Designing a minibinder against a coral PID domain-containing protein

The surface that the binder covers on this PID domain-containing protein from Scleractinia consists of an exposed beta strand, a long helix on one side of it, and a loop leading into another helix on the other. The 80-residue minibinder pairs its fifth strand with the target's strand.

Target sequence: MAINNNNNILRKLSSERARGYYQLNDEEPTYTARYLGKTKVVEFLRPENGLSVSARCVDKLHDGVQGKGKKRKVSILISSNISRGITVTDQGPGVKEEVCHKLFDIAYCCTDMRNKMIFSFIAEQQGELQCHAFVFKTEETAKAVCLALADAFKTAHEEWIRKQKH

Starting binder: MLSFDEGTIQFDARTRLWVASVDGRTKSFATEEDALRWAGEQLQRYADRLRPGEDLDAVVIAFDADGNVLRLWKMRVERR

The predicted pose of the binder on its target:
């Protein structure tokens, strides 16, 4: 599975998908990361505090794993299909668990300001907000994931508008 | 019934201002937080146009000057 052509392909994904381009195996990009885990978001999430709320959650997860735990290797798929949104698949031996976070359940995402190789998102799960954090090998990959998710929301938005007209 | 709408904020390196854009309206701010608050307020105005019981999911995407996505915020806007 080819993950590494991030900058050029991601910048062009939405326009090539709109034109029905099938020559590349690029339907839904996937990325390899180390999963830091999830933690409950205990603050009210507002537009102006999302960055600070995310940073505190990331610090909690990063400090906890650094001291004692092992980071699990995962695959992250980003999709404009609203039912698949962010799909995280465990890459460990044996059991390959998969968790889908629908686009409509995602409330916030960002890269971490102190460690730019960390990507996090906040999603609703069973009526609660949970922050998930991931470490990538490079800052460029973390940025590419953010861009891919933004493109996924934009594509889903355009498709929804198109359906509402007819 | 869920729907989407979208706002953006982007840092402009020439002016060093954050430019917010929602529904064809634009405004510039000295800080990202003010740009994001304004964008959220513009998206909240759609709630005033919704029928009772309707809702709207709205997304604000923040870009740096190079076009990298820094943050994405999704809000639920409801009419009561």
């Amino acid at each position: 599975m080819a993950i590494n052509n991030n900058n050029n392909i991601l910048r062009k994904l939405s326009s090539e998908r709109a034109r029905g381009y099938y020559q590349l195996n690029d339907e839904e990009p996937t990325y390899t990361a180390r999963y830091l885990g999830k933690t409950k978001v205990v603050e009210f999430l507002r537009p102006e505090n999302g960055l600070s709320v995310s940073a505190r959650c990331v610090d909690k997860l990063h400090d906890g794993v650094q001291g004692k735990g092992k980071k699990r290797k995962v695959s992250i798929l980003i999709s404009s299909n609203i039912s698949r949104g962010i799909t995280v698949t465990d890459q460990g031996p044996g059991v390959k668990e998969e968790v889908c976070h629908k686009l409509f359940d995602i409330a916030y995402c960002c890269t971490d300001m102190r460690n730019k190789m960390i990507f996090s998102f906040i999603a609703e799960q069973q009526g609660e907000l949970q922050c998930h954090a991931f470490v990538f090998k490079t800052e460029e990959t973390a940025k590419a994931v953010c861009l891919a998710l933004a493109d996924a929301f934009k594509t889903a938005h355009e498709e929804w508008i198109r359906k509402q007209k007819h | 019934m869920l729907s989407f709408d979208e706002g953006t904020i982007q840092f402009d390196a020439r002016t060093r201002l954050w430019v917010a854009s929602v529904d064809g309206r634009t405004k510039s701010f000295a800080t990202e937080e003010d740009a994001l608050r304004w964008a959220g307020e513009q998206l909240q105005r759609y709630a005033d146009r919704l029928r009772p019981g309707e809702d709207l999911d709205a997304v604000v995407i923040a870009f740096d000057a190079d076009g990298n996505v820094l943050r994405l915020w999704k809000m639920r806007v409801e009419r009561r």

All structures and binding effects here come from computation rather than measurement, and may be mistaken. Each mutant carries substitutions in the binder, and is built from and compared with the incumbent, the best design so far.

1. What do L36M, L72M and W73Y do together? The modelled interface improves greatly, and this mutant becomes the incumbent. In strand 5, Met72 keeps leucine's contacts and adds packing against target Cys109 and Leu149, while Tyr73 adds target Leu45. Met36, in the helix, still meets target Pro47. The binder shifts, and its Arg71 gains a hydrogen bond to the backbone of target Thr111. A closer fit seems likely, though no single substitution can take the credit.

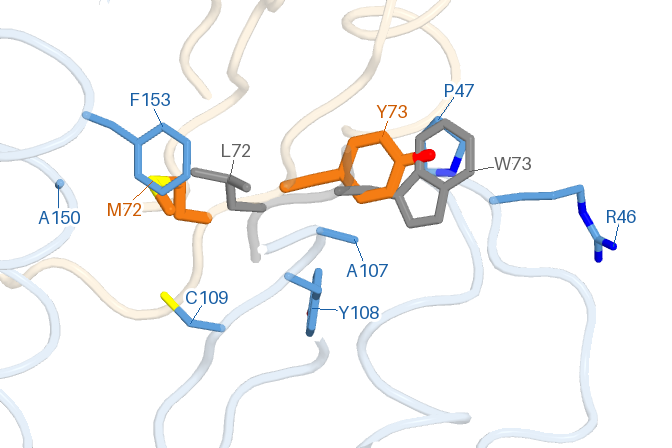
L72M and W73Y near target Pro47, Tyr108, Cys109 and Phe153, with old side chains gray, new ones orange and target residues blue. The close-ups each come from a single predicted structure, whose polar contacts are dashed; only those that persist from model to model count as bonds in the text.

2. How does a mutant with Q10R, D55N, R71A and M72N fare? It is expected to be a far weaker binder, with no reliable placement on the target. Alanine cannot match Arg71's reach to target Leu51, Tyr108 and Cys110, and polar asparagine probably suits Met72's hydrophobic surroundings poorly. The other two positions had little or no contact.

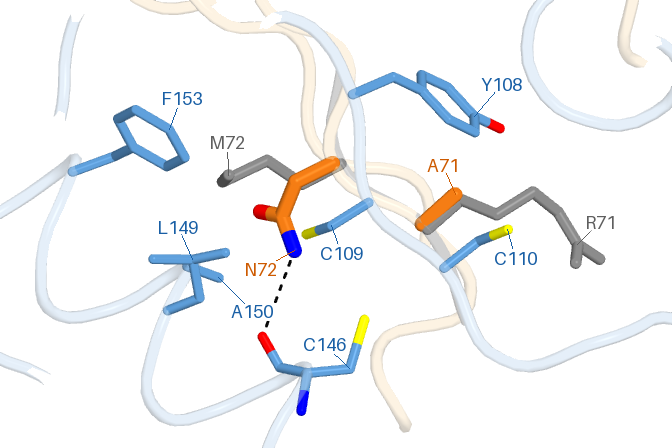
M72N and R71A with target Tyr108, Cys110, Leu149 and Phe153.

3. What follows from D23E, A58R, V59A and M72S? The modelled interface deteriorates sharply, leaving the binding position uncertain. Binder Val59 and Met72 both lay against target Phe153, so their smaller replacements may leave that ring poorly covered. Binder positions 23 and 58 had no lasting contacts.

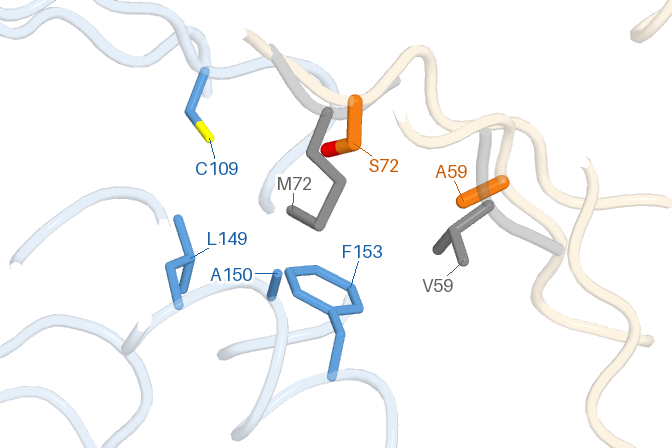
M72S and V59A, overlaid on the incumbent's pose, near target Leu149 and Phe153.

4. Do D5S, E6R, L56Y and Y73I help or hurt? The set is predicted to be highly damaging, and no dependable complex emerges. Binder Tyr73 spanned target Leu45, Arg46, Pro47 and Tyr108, a patch that branched isoleucine may cover less well than a flat ring. Replacing binder Leu56, which touched target Trp160, could also contribute.

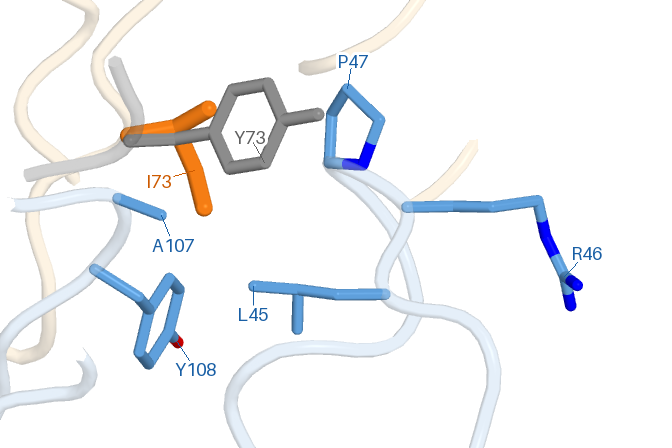
Y73I beside target Leu45, Arg46, Pro47 and Tyr108.

5. What about M36Y, V69I, R71M and Y73W? The modelled interaction gets much weaker. The binder moves: Tyr36 meets target Leu51 and Met113 instead of Pro47, while Met71 and Trp73 only graze the target. Binder Leu70 loses its backbone pairing with target Thr111, and binder Met72 leaves target Phe153, suggesting that strand 5 is partly unseated.

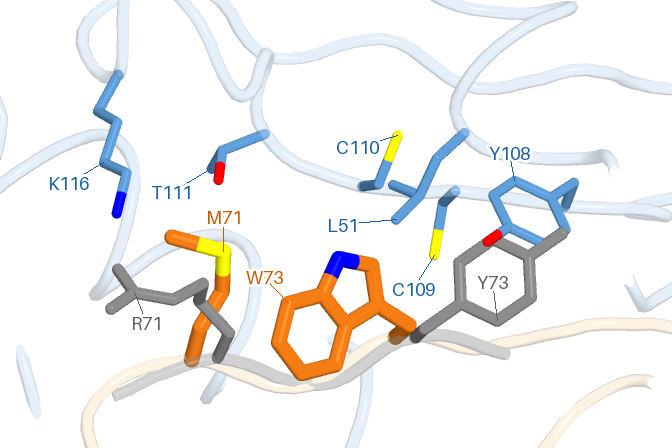
R71M and Y73W near target Tyr108 and Thr111, with the old binder overlaid on the new pose.

6. How do V59Q and I61L, both in strand 4, affect the design? They are predicted to be beneficial, and both are carried forward. Val59 rested on target Phe153, whereas Gln59 only brushes it and target Ala150. Leu61, like isoleucine, hardly reaches that alanine. The binder shifts, but these contacts do not explain the gain.

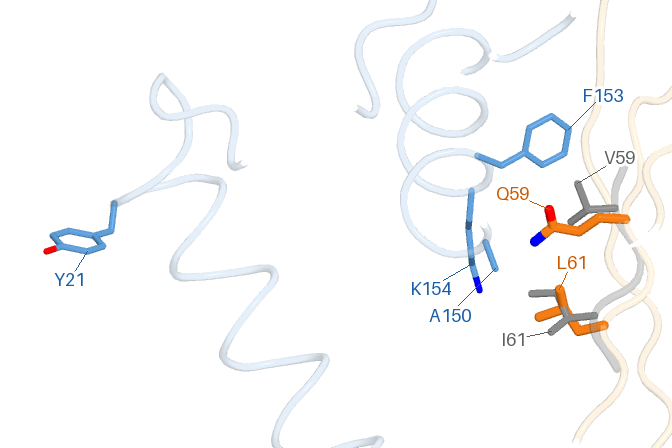
I61L and V59Q with target Ala150, Phe153 and Lys154.

7. What happens with F4I, D64N, L70F and K74I? A much weaker binder is expected, and its position cannot be settled. Several contacts are at stake: binder Phe4 on target Lys154 and His157, the salt bridge from binder Asp64 to target Lys143, and the strand pairing by binder Leu70 and Lys74. Their contributions cannot be separated.

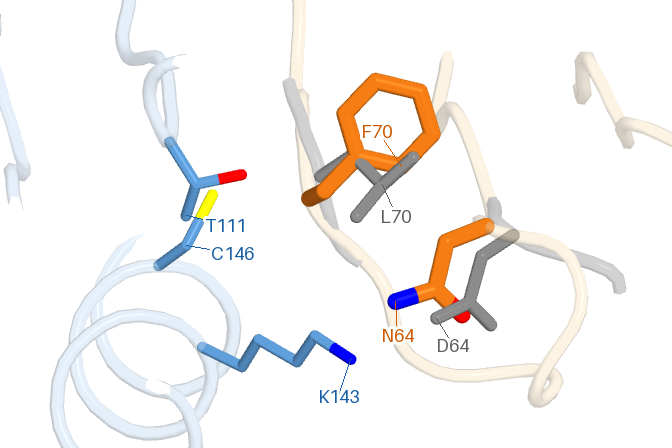
L70F and D64N, overlaid on the incumbent's pose, near target Thr111 and Lys143.

8. Where do E6A, R37Q and N68W lead? The modelled interface deteriorates badly. In a binder loop, Trp68 adds target Leu13 and Leu147 to asparagine's contact with target Lys143. However, the salt bridges from binder Glu6 to target Lys154 and binder Arg37 to target Glu48 disappear, and the pose changes. These effects may outweigh the extra packing.

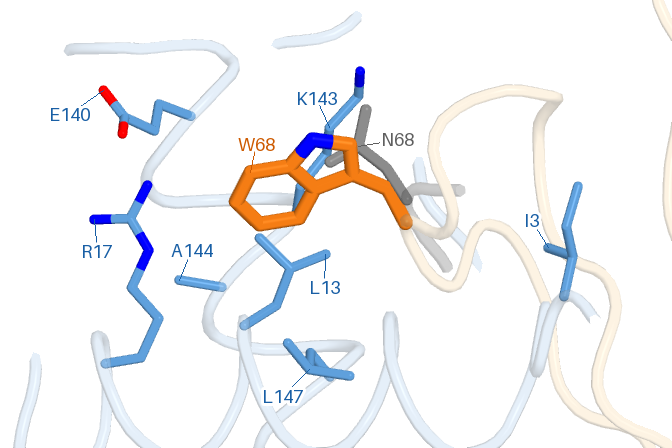
N68W among target Leu13, Lys143 and Leu147.

9. What is the effect of L2F and F4M, near the binder's amino terminus? The pair is predicted to be strongly deleterious. Phe2 loses leucine's contact with target Trp160, and Met4 keeps target His157 but not Lys154. The binder apparently covers less of the long helix.

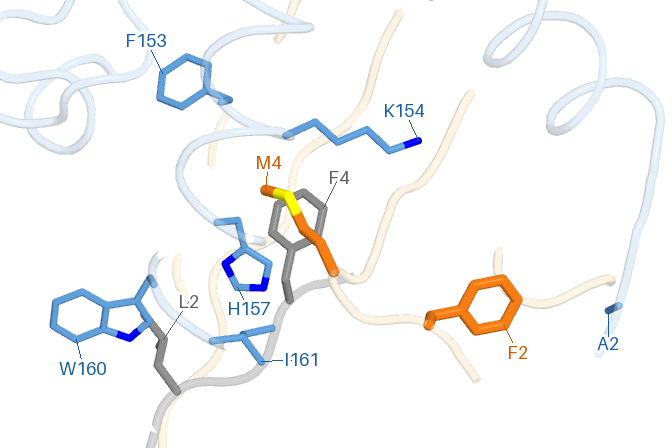
F4M and L2F with target Lys154, His157 and Trp160.

10. How do E33Y and Y73W compare with the incumbent? They are predicted to be neutral, and are not kept. Tyr33 still touches target Glu48, and Trp73 covers the same patch as tyrosine. Binder Arg37 loses its salt bridge, while new packing appears elsewhere. Either ring seems acceptable at position 73, so tryptophan alone probably does not explain mutant 5.

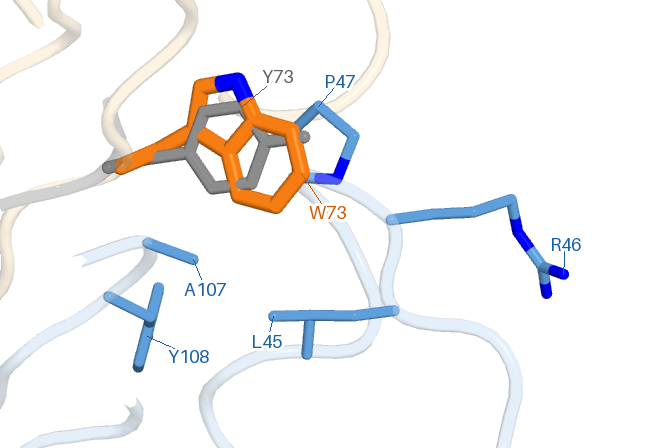
Y73W beside target Leu45, Arg46, Pro47 and Tyr108.

11. What comes of F4W and D57K? The modelled interaction becomes far weaker, without a trustworthy pose. Binder Phe4 and Asp57, in strands 1 and 4, both leaned on target His157. A larger ring may crowd that spot, and the new lysine may be repelled by target Lys154.

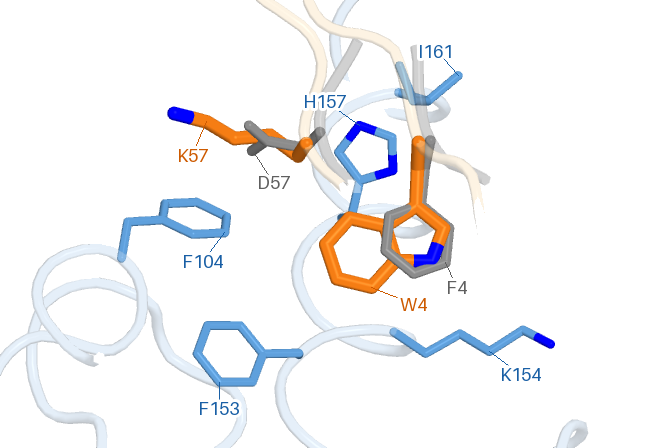
F4W and D57K near target Phe104, Lys154 and His157.

12. How does the design respond to L2V and R71M? This combination is predicted to be very damaging. Val2 merely skims target Trp160, which leucine pressed against. Met71 retains target Leu51 and Cys110 but loses Tyr108 and the hydrogen bond to Thr111 as the binder shifts. Methionine can plausibly mimic arginine's hydrocarbon stem, but not its polar tip.

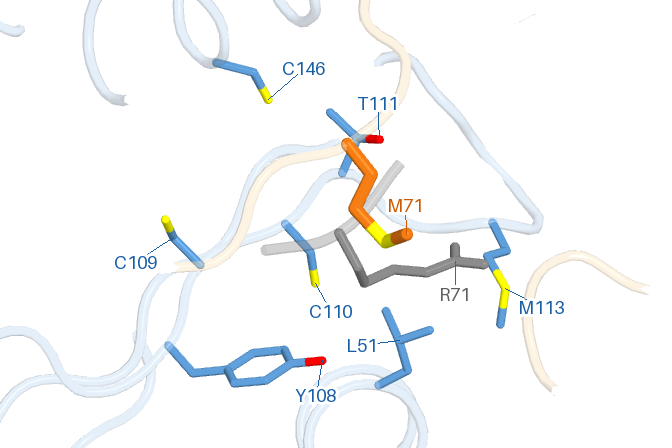
R71M with target Leu51, Tyr108, Cys110 and Thr111.

13. What happens with S3G, G7A, D57Q and R76K? The modelled interaction gets stronger, making this mutant the incumbent. Gln57 stays against target His157, and the other three positions still make little or no contact. The pose adjusts, and binder Gln59 now hydrogen bonds to the backbone of target Ala150, so the benefit may be indirect.

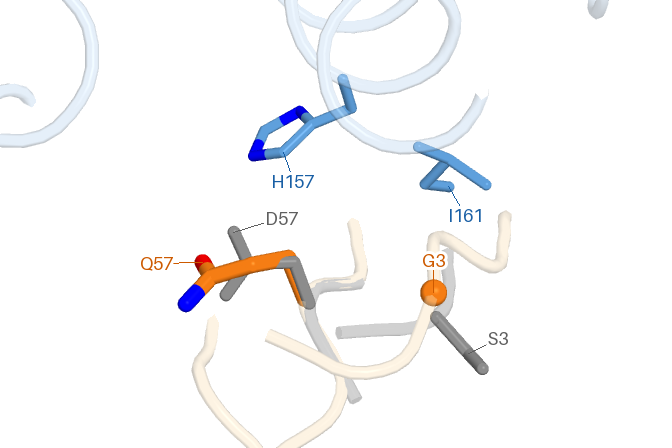
D57Q and S3G with target His157 and Ile161.

14. Do D5K and F63K help or hurt? They are predicted to be advantageous, and both join the incumbent. Neither position, in strands 1 and 4, touches the target consistently before or after. Binder Leu70 gains packing against target Lys143, but the contacts offer no direct explanation.

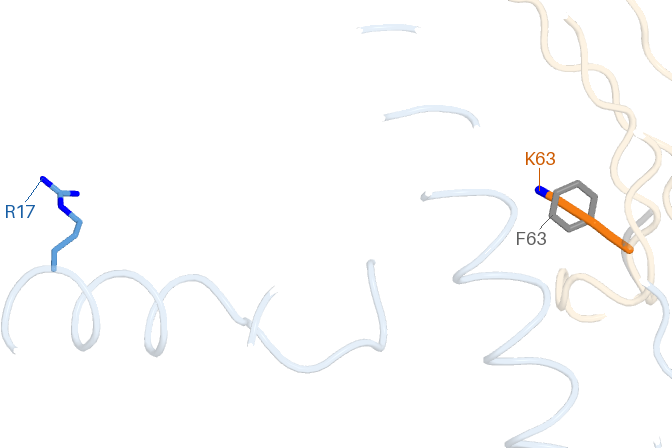
F63K with target Arg17.

15. What do E32V and K74L bring? The modelled interface deteriorates severely. Leu74 preserves the backbone pairing with target Ala107 but loses lysine's hydrogen bonds to the backbone of target Phe104 and Ile106, presumably for want of an amino group. Binder Gln59 also loses its hydrogen bond, while position 32 gives up only a glancing contact.

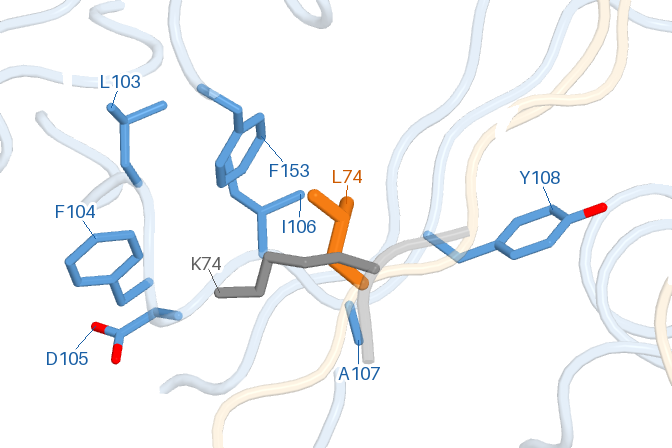
K74L beside target Phe104, Ile106, Ala107 and Phe153.

16. And V69I, L70F and K74R? This mutant is expected to be a much weaker binder. Arg74 reproduces lysine's hydrogen bonds, so the cause may lie elsewhere. Ile69 loosens valine's contact with target Cys146 and Leu147, Phe70 loses leucine's packing on target Lys143, and binder Arg71 no longer bonds to target Thr111. Extra bulk may fit poorly at the entrance to strand 5.

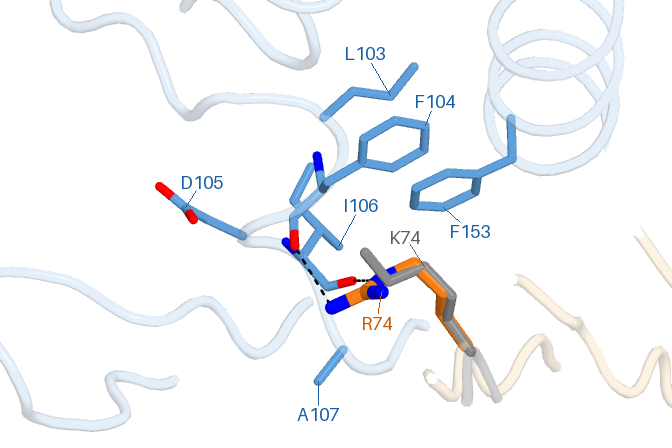
K74R beside target Phe104, Ile106, Ala107 and Phe153.

17. What results from F4Q, E33K and V69L? They are predicted to be highly deleterious, and the binder finds no convincing placement. Gln4 removes the ring that lay on target His157, Leu69 enlarges a side chain already against target Cys146 and Leu147, and Lys33 reverses a charge beside target Glu48. Any of these could contribute.

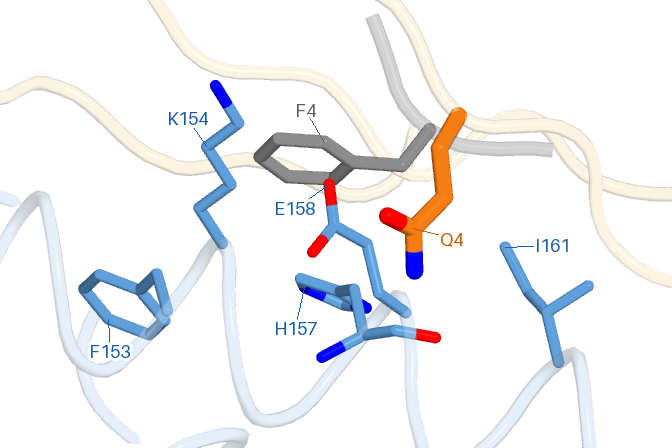
F4Q, overlaid on the incumbent's pose, near target Lys154 and His157.

The best design overall is mutant 14, expected to be a far stronger binder than the start. It carries S3G, D5K, G7A, L36M, D57Q, V59Q, I61L, F63K, L72M, W73Y and R76K.

Final binder: MLGFKEATIQFDARTRLWVASVDGRTKSFATEEDAMRWAGEQLQRYADRLRPGEDLQAQVLAKDADGNVLRMYKMKVERR

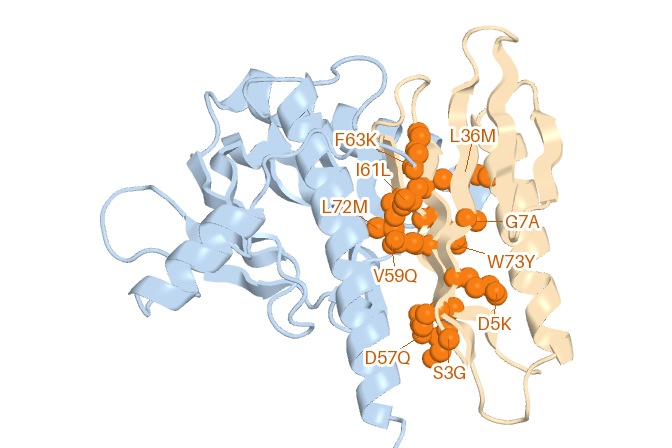
The final complex, with the target pale blue, the binder pale orange and side chains that differ from the start as orange spheres.

What does this target want from a binder? The predictions favor a strand whose positions 70, 72 and 74 pair with the backbone of target Thr111, Cys109 and Ala107. Along that binder strand, they favor arginine at 71 for packing and hydrogen bonding, hydrophobic methionine at 72 against target Leu149 and Phe153, an aromatic ring at 73 over target Pro47 and Tyr108, and a long hydrogen bond donor such as lysine at 74. Around it, binder Phe4, Gln57, Gln59, Leu61 and Val69 cover the long helix, binder Asp64 pairs with target Lys143, and binder Met36 and Arg37 meet target Pro47 and Glu48.

The predictions disfavor small polar residues at binder position 72, loss of the polar tip at 71 or 74, extra bulk at 69 and 70, replacement of Phe4, and removal of several salt bridges at once. Because every mutant combines substitutions, each of these preferences remains an inference.